Q: The target is an acetyltransferase from Xanthomonadales, with this sequence: MRIAWLRDHPWHVDALAAAHVEAFGALIPDWTVQQAVQELRSHTRARAIPTTLLALDEAGDWLGSVSLLQEDHQRIRQYSPWLASLYVRPQARGRGVGAALVARCVAEAAALGVRRLHLYCTAALAGYYAVLGWREHAQVALGPLQVQVMAIECAETV

The starting minibinder has this sequence: QTLRDFIREYREADSREEKEEVMRRMVEFVEDVLARAGGEAAASRFMLLQLLEQFMELNEQQQQ

Co-folded model of the target and the binder:
Amino acid sequence: MRIAWLRDHPWHVDALAAAHVEAFGALIPDWTVQQAVQELRSHTRARAIPTTLLALDEAGDWLGSVSLLQEDHQRIRQYSPWLASLYVRPQARGRGVGAALVARCVAEAAALGVRRLHLYCTAALAGYYAVLGWREHAQVALGPLQVQVMAIECAETV
Amino acid sequence: QTLRDFIREYREADSREEKEEVMRRMVEFVEDVLARAGGEAAASRFMLLQLLEQFMELNEQQQQ
Repeated sequence: MRIAWLRDHPWHVDALAAAHVEAFGALIPDWTVQQAVQELRSHTRARAIPTTLLALDEAGDWLGSVSLLQEDHQRIRQYSPWLASLYVRPQARGRGVGAALVARCVAEAAALGVRRLHLYCTAALAGYYAVLGWREHAQVALGPLQVQVMAIECAETV
Repeated sequence: QTLRDFIREYREADSREEKEEVMRRMVEFVEDVLARAGGEAAASRFMLLQLLEQFMELNEQQQQ
């Protein structure tokens, strides 16, 4: 398994977009596969935000993805940049693919000079990310839903 | 079922108690979708926030 930039494997964009809509589309009214394709196609840079990373098997088939995003939405701009849209295909789960994607996303953020990276999760998932080195950073109430903002200090590496 | 279906149900509920029950089920639905991704998925926070702003606006309109 290896991690690569989506921009270098654009033939995976359509299938990846469809998988994202299948996984999350019930939560996002009016979100279409075509919109997801356009978002992923806008991630055209290997060393700039926004970008999307892929996990690939030895045959070059995709196993999962994660995005590194800059966000300035007024409710959350203090928690930018973000690790977002982490997705591992069902058949690839439980094999360390998610952890590898998260680790590489943090490393790529560090290479861009990011000192702190953020993510949202439910309280139920905070333990998963804590095992990966993320810490509880803030809680944000979105109506009746309470979401956990997790943060990680990006390592200074060579 | 989709979150749009829950929003319609919330708007059509006849009492505050019924609306509160729909809201509880909507929250459980959101948490279930995220949990089914298996802990190796996080939704786009932008899309999640847009979604939940709809919750907040809907709830505020009913209280007005």

A: Every structure and effect discussed here is predicted, and none comes from measurement.

Q: Is binding predicted to be tighter or looser after p.Ala42Leu and p.Arg45His in the binder?

A: Neither, really. In the binder's loop, Leu42 keeps the backbone hydrogen bond to target Leu86, loses the one to Ser85, and settles against target Leu86, Cys121 and Tyr129. In helix 3, His45 gives up arginine's salt bridge to target Glu71 and most of its packing. Gain and loss may cancel. The starting sequence remains the working design.

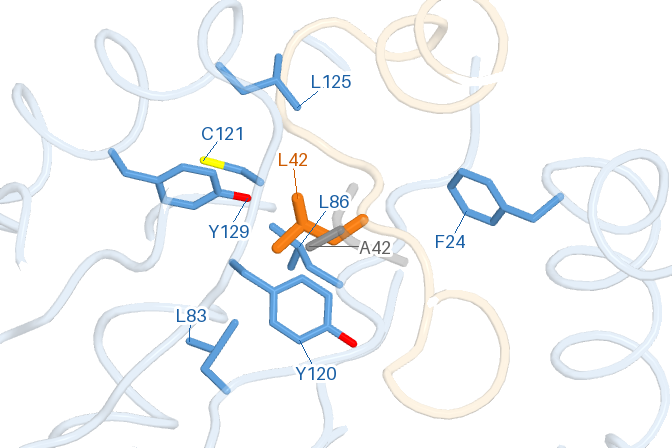
The binder's p.Ala42Leu is shown with target Leu86, Cys121 and Tyr129, with the old side chain gray, the new one orange and target residues blue. Only one of the repeated predictions is pictured each time, with dashes for its possible hydrogen bonds; the text goes by what most predictions agree on, which may be fewer bonds.

Q: Could p.Gly39Val with p.Ala42Leu weaken the interaction?

A: Unlikely; it is predicted to stay similar. Loop residue Val39 rests against target Leu125 and Tyr128, which glycine only grazes, and Leu42 again finds a hydrophobic site. Binder Glu40 gains hydrogen bonds to the backbone of target Gly94 and Gly98 but leaves Tyr128. These contacts do not explain the lack of improvement.

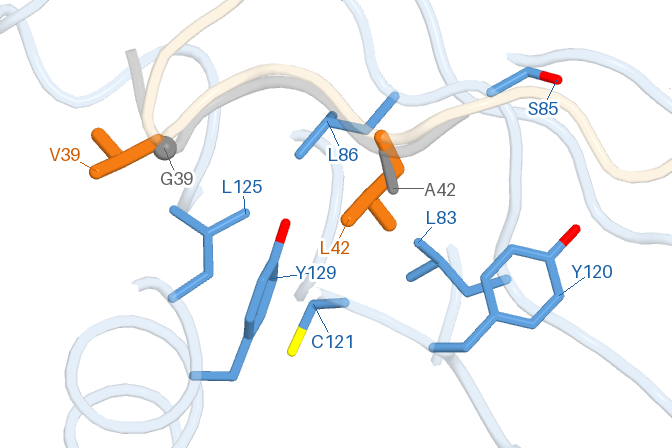
The substitutions p.Ala42Leu and p.Gly39Val appear with target Leu86, Leu125 and Tyr129.

Q: Are p.Arg45His and p.Asn59Glu a gain-of-affinity pair?

A: No, predicted affinity is about unchanged. His45 keeps contact with target Leu69 but loses Trp82 and the Glu71 salt bridge. Further along helix 3, Glu59 merely brushes target Gly143, where asparagine has no steady partner. The salt bridge therefore seems dispensable.

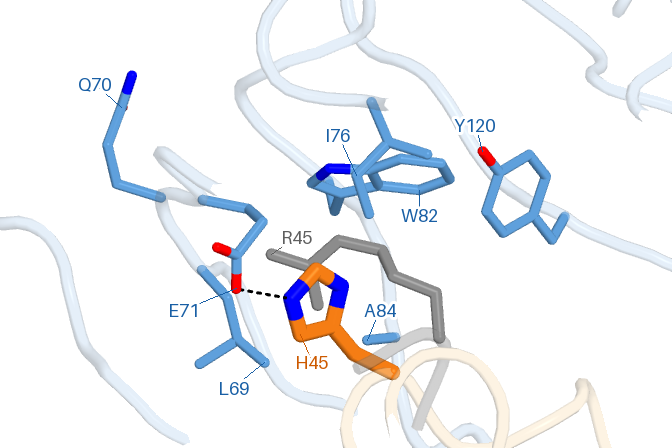
Here p.Arg45His is drawn with target Leu69, Glu71 and Trp82.

Q: Summarise the binding consequence of p.Ala42Met with p.Leu52Trp.

A: Essentially unaltered binding is predicted. Met42 keeps the backbone bond to target Leu86 but shows none of leucine's packing. In helix 3, the larger Trp52 adds target Arg75 and Ala141 to its Leu142 contact, while binder Leu49 leaves target Ile76. The added bulk brings no evident benefit.

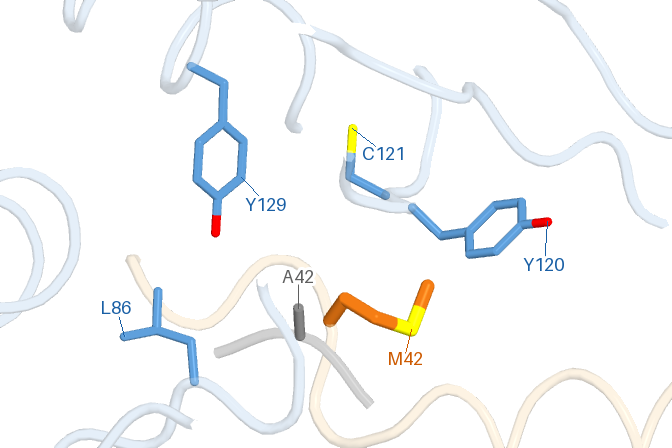
This view shows p.Ala42Met with target Leu86, Cys121 and Tyr129.

Q: Is p.Ala43Leu with p.Met56Arg predicted to improve on the working design?

A: No, it is roughly equal. Loop residue Ala43 only grazes target Ser85, whereas Leu43 forms backbone hydrogen bonds with target Ser85 and Tyr120 and leans on Tyr120 and Val147. In helix 3, Arg56 loses methionine's contact with target Arg75, perhaps through charge repulsion, which could offset the gain.

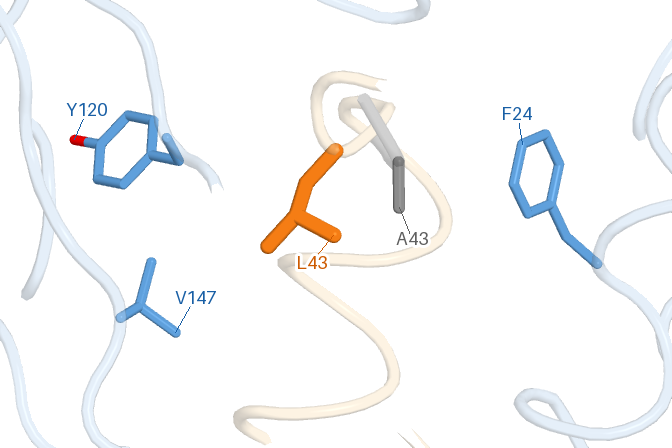
The substitution p.Ala43Leu appears with target Phe24, Tyr120 and Val147.

Q: Could p.Ala41Arg, p.Glu53Lys and p.Met56Phe boost binding?

A: No, they are predicted to reduce it. Beforehand, loop residue Ala41 touches target Phe24, binder Met56 touches target Arg75, and Glu53 in helix 3 has no steady partner. The new design cannot be placed reliably on the target, so contacts cannot identify the cause.

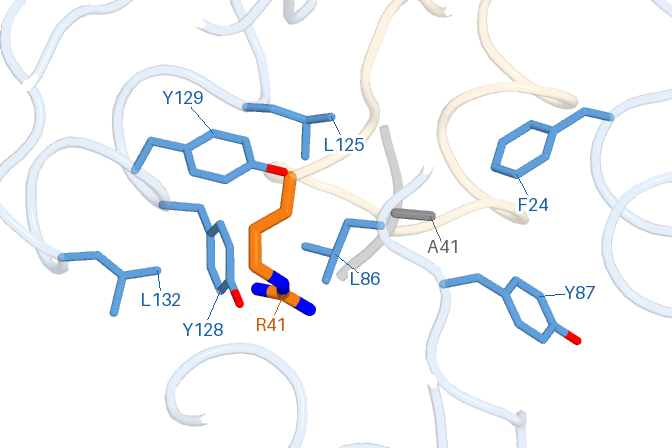
With the variant laid onto the earlier design's pose, p.Ala41Arg is shown with target Phe24, Leu86 and Tyr87.

Q: Tighter or looser binding after p.Gln1Leu and p.Leu48Met?

A: Neither, by the predictions. Binder position 1 only skims target Ala26 with either side chain. In helix 3, Met48 lies against target Tyr120 and Val147, where leucine just grazes Val147. Elsewhere the binder loses contacts with target Leu145 and Ile76, possibly evening things out.

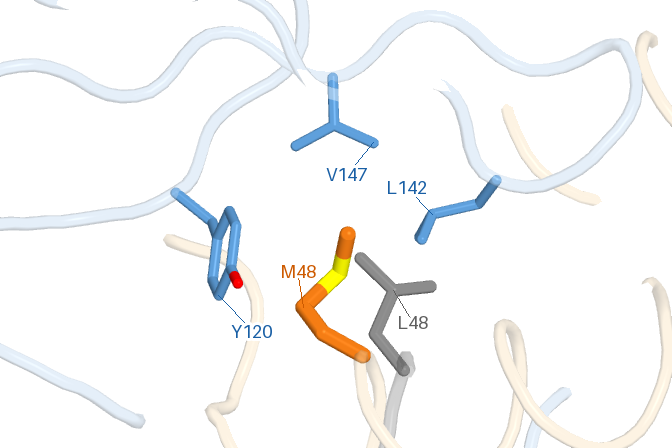
Here p.Leu48Met is drawn with target Tyr120, Leu142 and Val147.

Q: Could p.Leu3Val, p.Val33Ile and p.Leu49Ile weaken the interaction?

A: Unlikely; similar binding is expected. Val3 in helix 1 and Ile33 in helix 2 both retain contact with target Leu27, though binder Phe29 loses it. In helix 3, Ile49 trades target Ile76 for His73. These conservative hydrophobic substitutions seem to be tolerated.

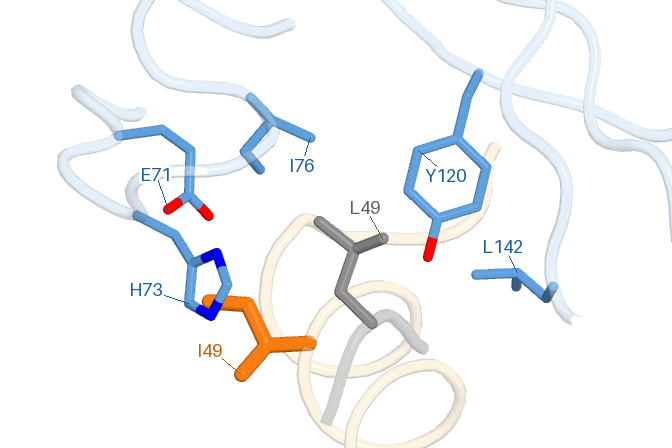
This view shows p.Leu49Ile with target Glu71, His73 and Ile76.

Q: Are p.Thr2Ile and p.Ala43Asp gain-of-affinity substitutions?

A: No, together they reduce predicted affinity. The binder's original Thr2 and Ala43 lightly touch target Ala26 and Ser85, respectively, and no reliable bound arrangement emerges after the change. Burying aspartate's charge could be costly, but that is conjecture, and Ile2 may contribute.

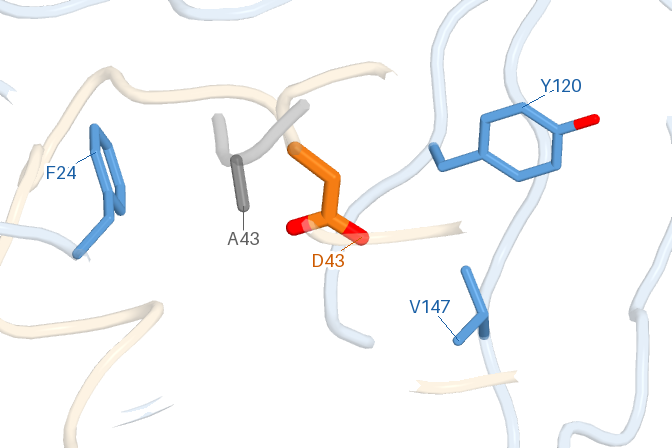
The substitution p.Ala43Asp appears with target Phe24, Tyr120 and Val147.

Q: Summarise the binding consequence of p.Ala37Asn with p.Ala42Leu.

A: Enhanced binding is predicted, and this becomes the working design. In the loop, Asn37 exchanges alanine's contact with target Phe24 for packing and a hydrogen bond with target Arg93, a natural donor for an amide oxygen. Leu42 nestles against target Leu86, Cys121 and Tyr129. Earlier Leu42 designs stay level, suggesting that Asn37 or the combination matters, but neither substitution is isolated.

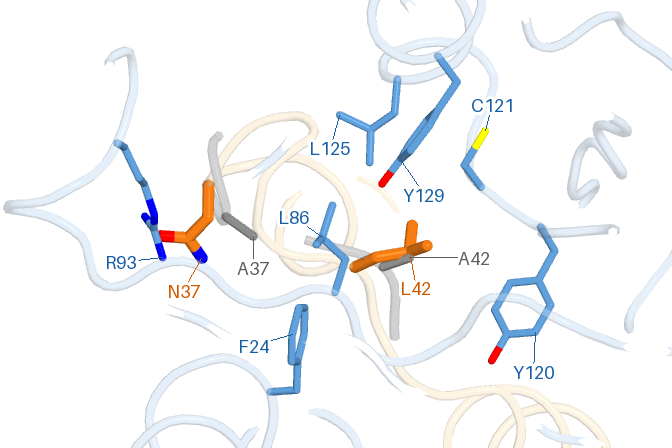
Here p.Ala42Leu and p.Ala37Asn are drawn with target Leu86, Arg93 and Tyr129.

Q: Are p.Val27Leu, p.Glu40Pro and p.Leu48Lys predicted to improve on that working design?

A: No, they are a step backward. Leu27 in helix 2 adds target Leu145 to its Pro144 contact. However, Pro40 loses glutamate's hydrogen bonds to the backbone of target Val88, Gly94 and Gly98; proline has neither a backbone NH nor a carboxylate. Charged Lys48 also loses leucine's packing against target Tyr120 and Leu142. Either loss could explain the decline.

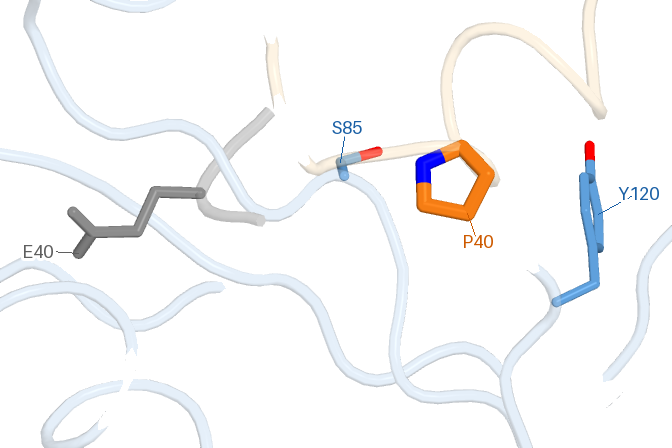
With the old binder laid onto the new pose, p.Glu40Pro is shown with target Ser85 and Tyr120.

Q: Could p.Gly39Val, p.Leu49Ile and p.Gln50Tyr boost binding?

A: Yes, a boost is predicted, and all three join the working design. Val39 keeps the backbone hydrogen bond to target Tyr129 and adds contact with Tyr128. Ile49 reaches target Glu71 and Ile76 as well as His73. In helix 3, aromatic Tyr50 meets target Ile28, where glutamine has no steady partner. Broader packing plausibly helps, although Val39 and Ile49 each appear in earlier level designs, so Tyr50 or the context may matter.

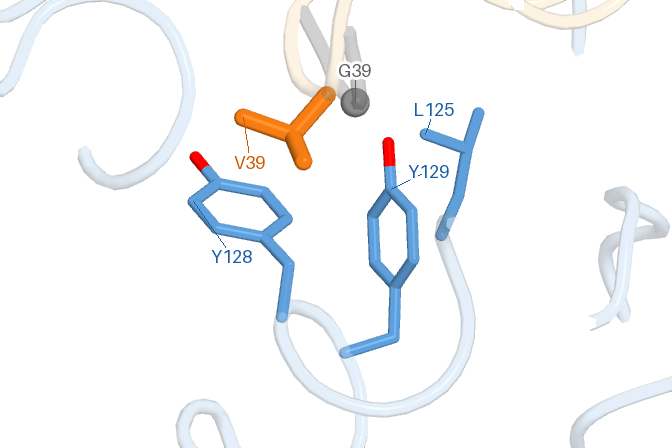
This view shows p.Gly39Val with target Leu125, Tyr128 and Tyr129.

Q: Tighter or looser binding after p.Ala43Asn and p.Met56Arg?

A: Far looser, the predictions say. Asn43 abandons alanine's contact with target Phe24 for Ala84 and Tyr120. Hydrogen bonds from binder Glu40 to target Gly94 and from binder Leu48 to target Tyr120 disappear, and Arg56 again loses target Arg75. Since Arg56 also occurs in a level design, polar Asn43 may be disturbing the loop, though the backgrounds differ.

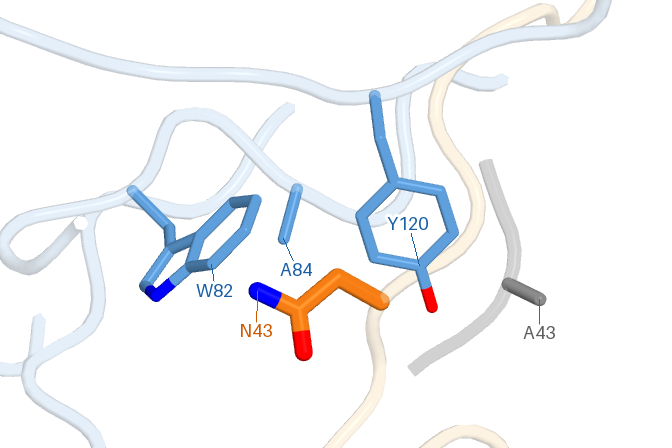
With the old binder laid onto the new pose, p.Ala43Asn is shown with target Trp82, Ala84 and Tyr120.

Q: Could p.Ala35Asn with p.Arg45His weaken the interaction?

A: Unlikely; the pair is predicted to strengthen it, and both enter the working design. In helix 2, Asn35 sits against and hydrogen-bonds to target Thr122, which alanine only brushes. His45 loses salt bridges to target Glu39 and Glu71 and contact with Trp82, but keeps Leu69 and hydrogen-bonds to Glu71. Earlier His45 designs stay level, so the Thr122 bond is a plausible, though unisolated, contributor.

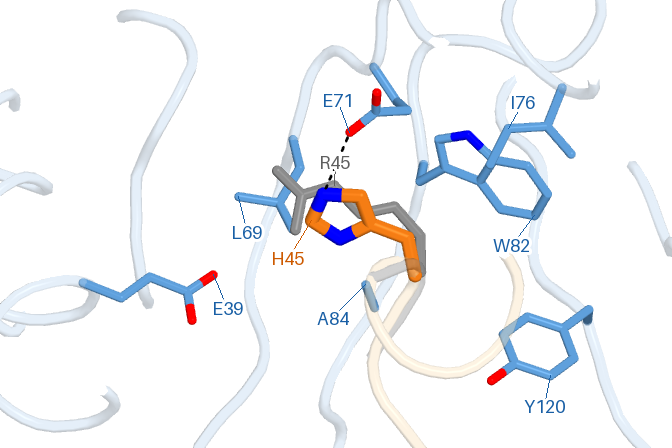
The substitution p.Arg45His appears with target Glu39, Leu69, Glu71 and Trp82.

Q: Do p.Ala43Leu and p.Glu53Asn give a gain of affinity?

A: No, predicted affinity falls. Leu43 touches target Phe24 as alanine does, and Asn53 preserves the hydrogen bond to target His73, so their own contacts do not explain it. Elsewhere some contacts form, but binder Val30, Leu34 and Ala41 lose target Leu145, Leu27 and Phe24, respectively, which may reflect a poorer fit.

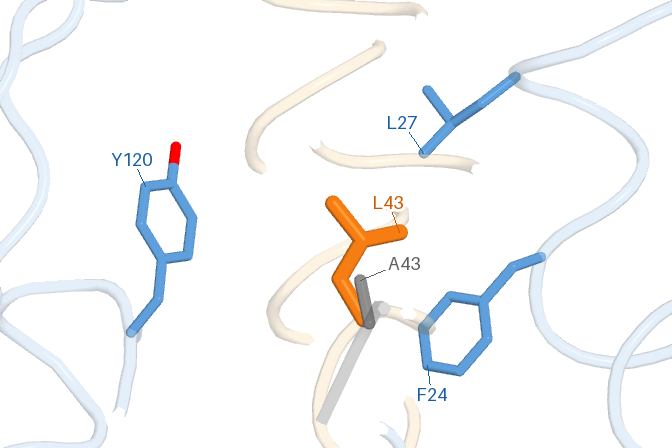
Here p.Ala43Leu is drawn with target Phe24, Leu27 and Tyr120.

Q: Summarise the binding consequence of p.Gln1Met with p.Leu34Met.

A: Modelled binding is about unaltered, so the working design stands. Binder position 1 still only grazes target Ala26. In helix 2, Met34 keeps target Thr122 and swaps Leu27 for Val147, apparently an even hydrophobic trade.

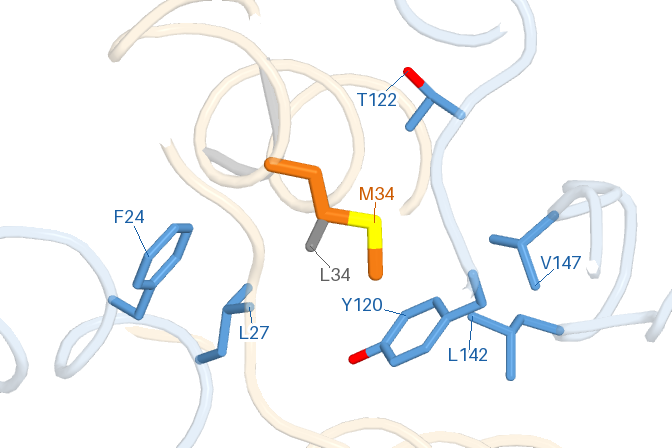
This view shows p.Leu34Met with target Leu27, Thr122 and Val147.

Q: Which design is best overall?

A: The one carrying p.Ala35Asn, p.Ala37Asn, p.Gly39Val, p.Ala42Leu, p.Arg45His, p.Leu49Ile and p.Gln50Tyr. It is predicted to bind far better than the start, with a confidently modelled interface. Its sequence is: QTLRDFIREYREADSREEKEEVMRRMVEFVEDVLNRNGVEALASHFMLIYLLEQFMELNEQQQQ

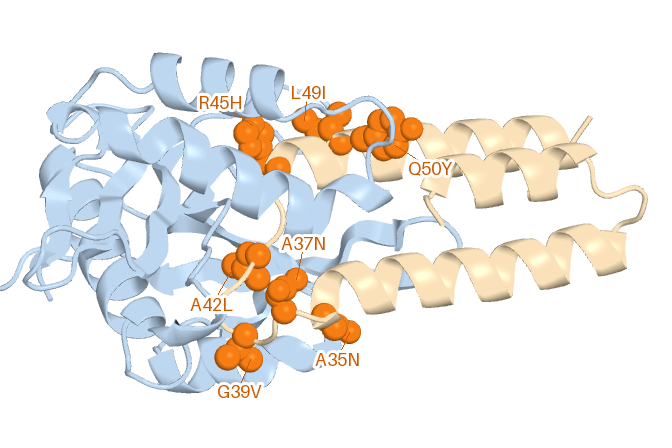
The whole final complex shows the target in pale blue and the binder in pale orange, with side chains that differ from the start as orange spheres.

Q: What does this target want from a binder?

A: The predictions favor a loop anchored by hydrogen bonds and hydrophobic side chains. Binder Glu40 bonds to the backbone of target Val88, Gly94 and Gly98. Binder Leu42 fits against target Leu86, Leu119 and Tyr129, Val39 meets target Tyr128, and small alanines at 41 and 43 touch target Phe24. Nearby, neutral amides at binder positions 35 and 37 suit target Thr122 and Arg93.

On the helices, they favor mostly hydrophobic surfaces. Binder Leu3, Val30, Val33 and Leu34 cover target Leu27; binder Met47 and Tyr50 cover target Ile28; binder Ile49 meets target Ile76; and binder Leu48, Leu51, Leu52 and Phe55 surround target Leu142. Polar links join binder Arg4, His45 and Glu53 to target Asp30, Glu71 and His73, respectively.

The predictions argue against replacing binder Ala43, especially with aspartate or asparagine, and against proline at 40, lysine at 48, or the combination of Arg41, Lys53 and Phe56. No design replacing binder Met56 improves. Because every design changes several residues, these preferences are inferences from combinations.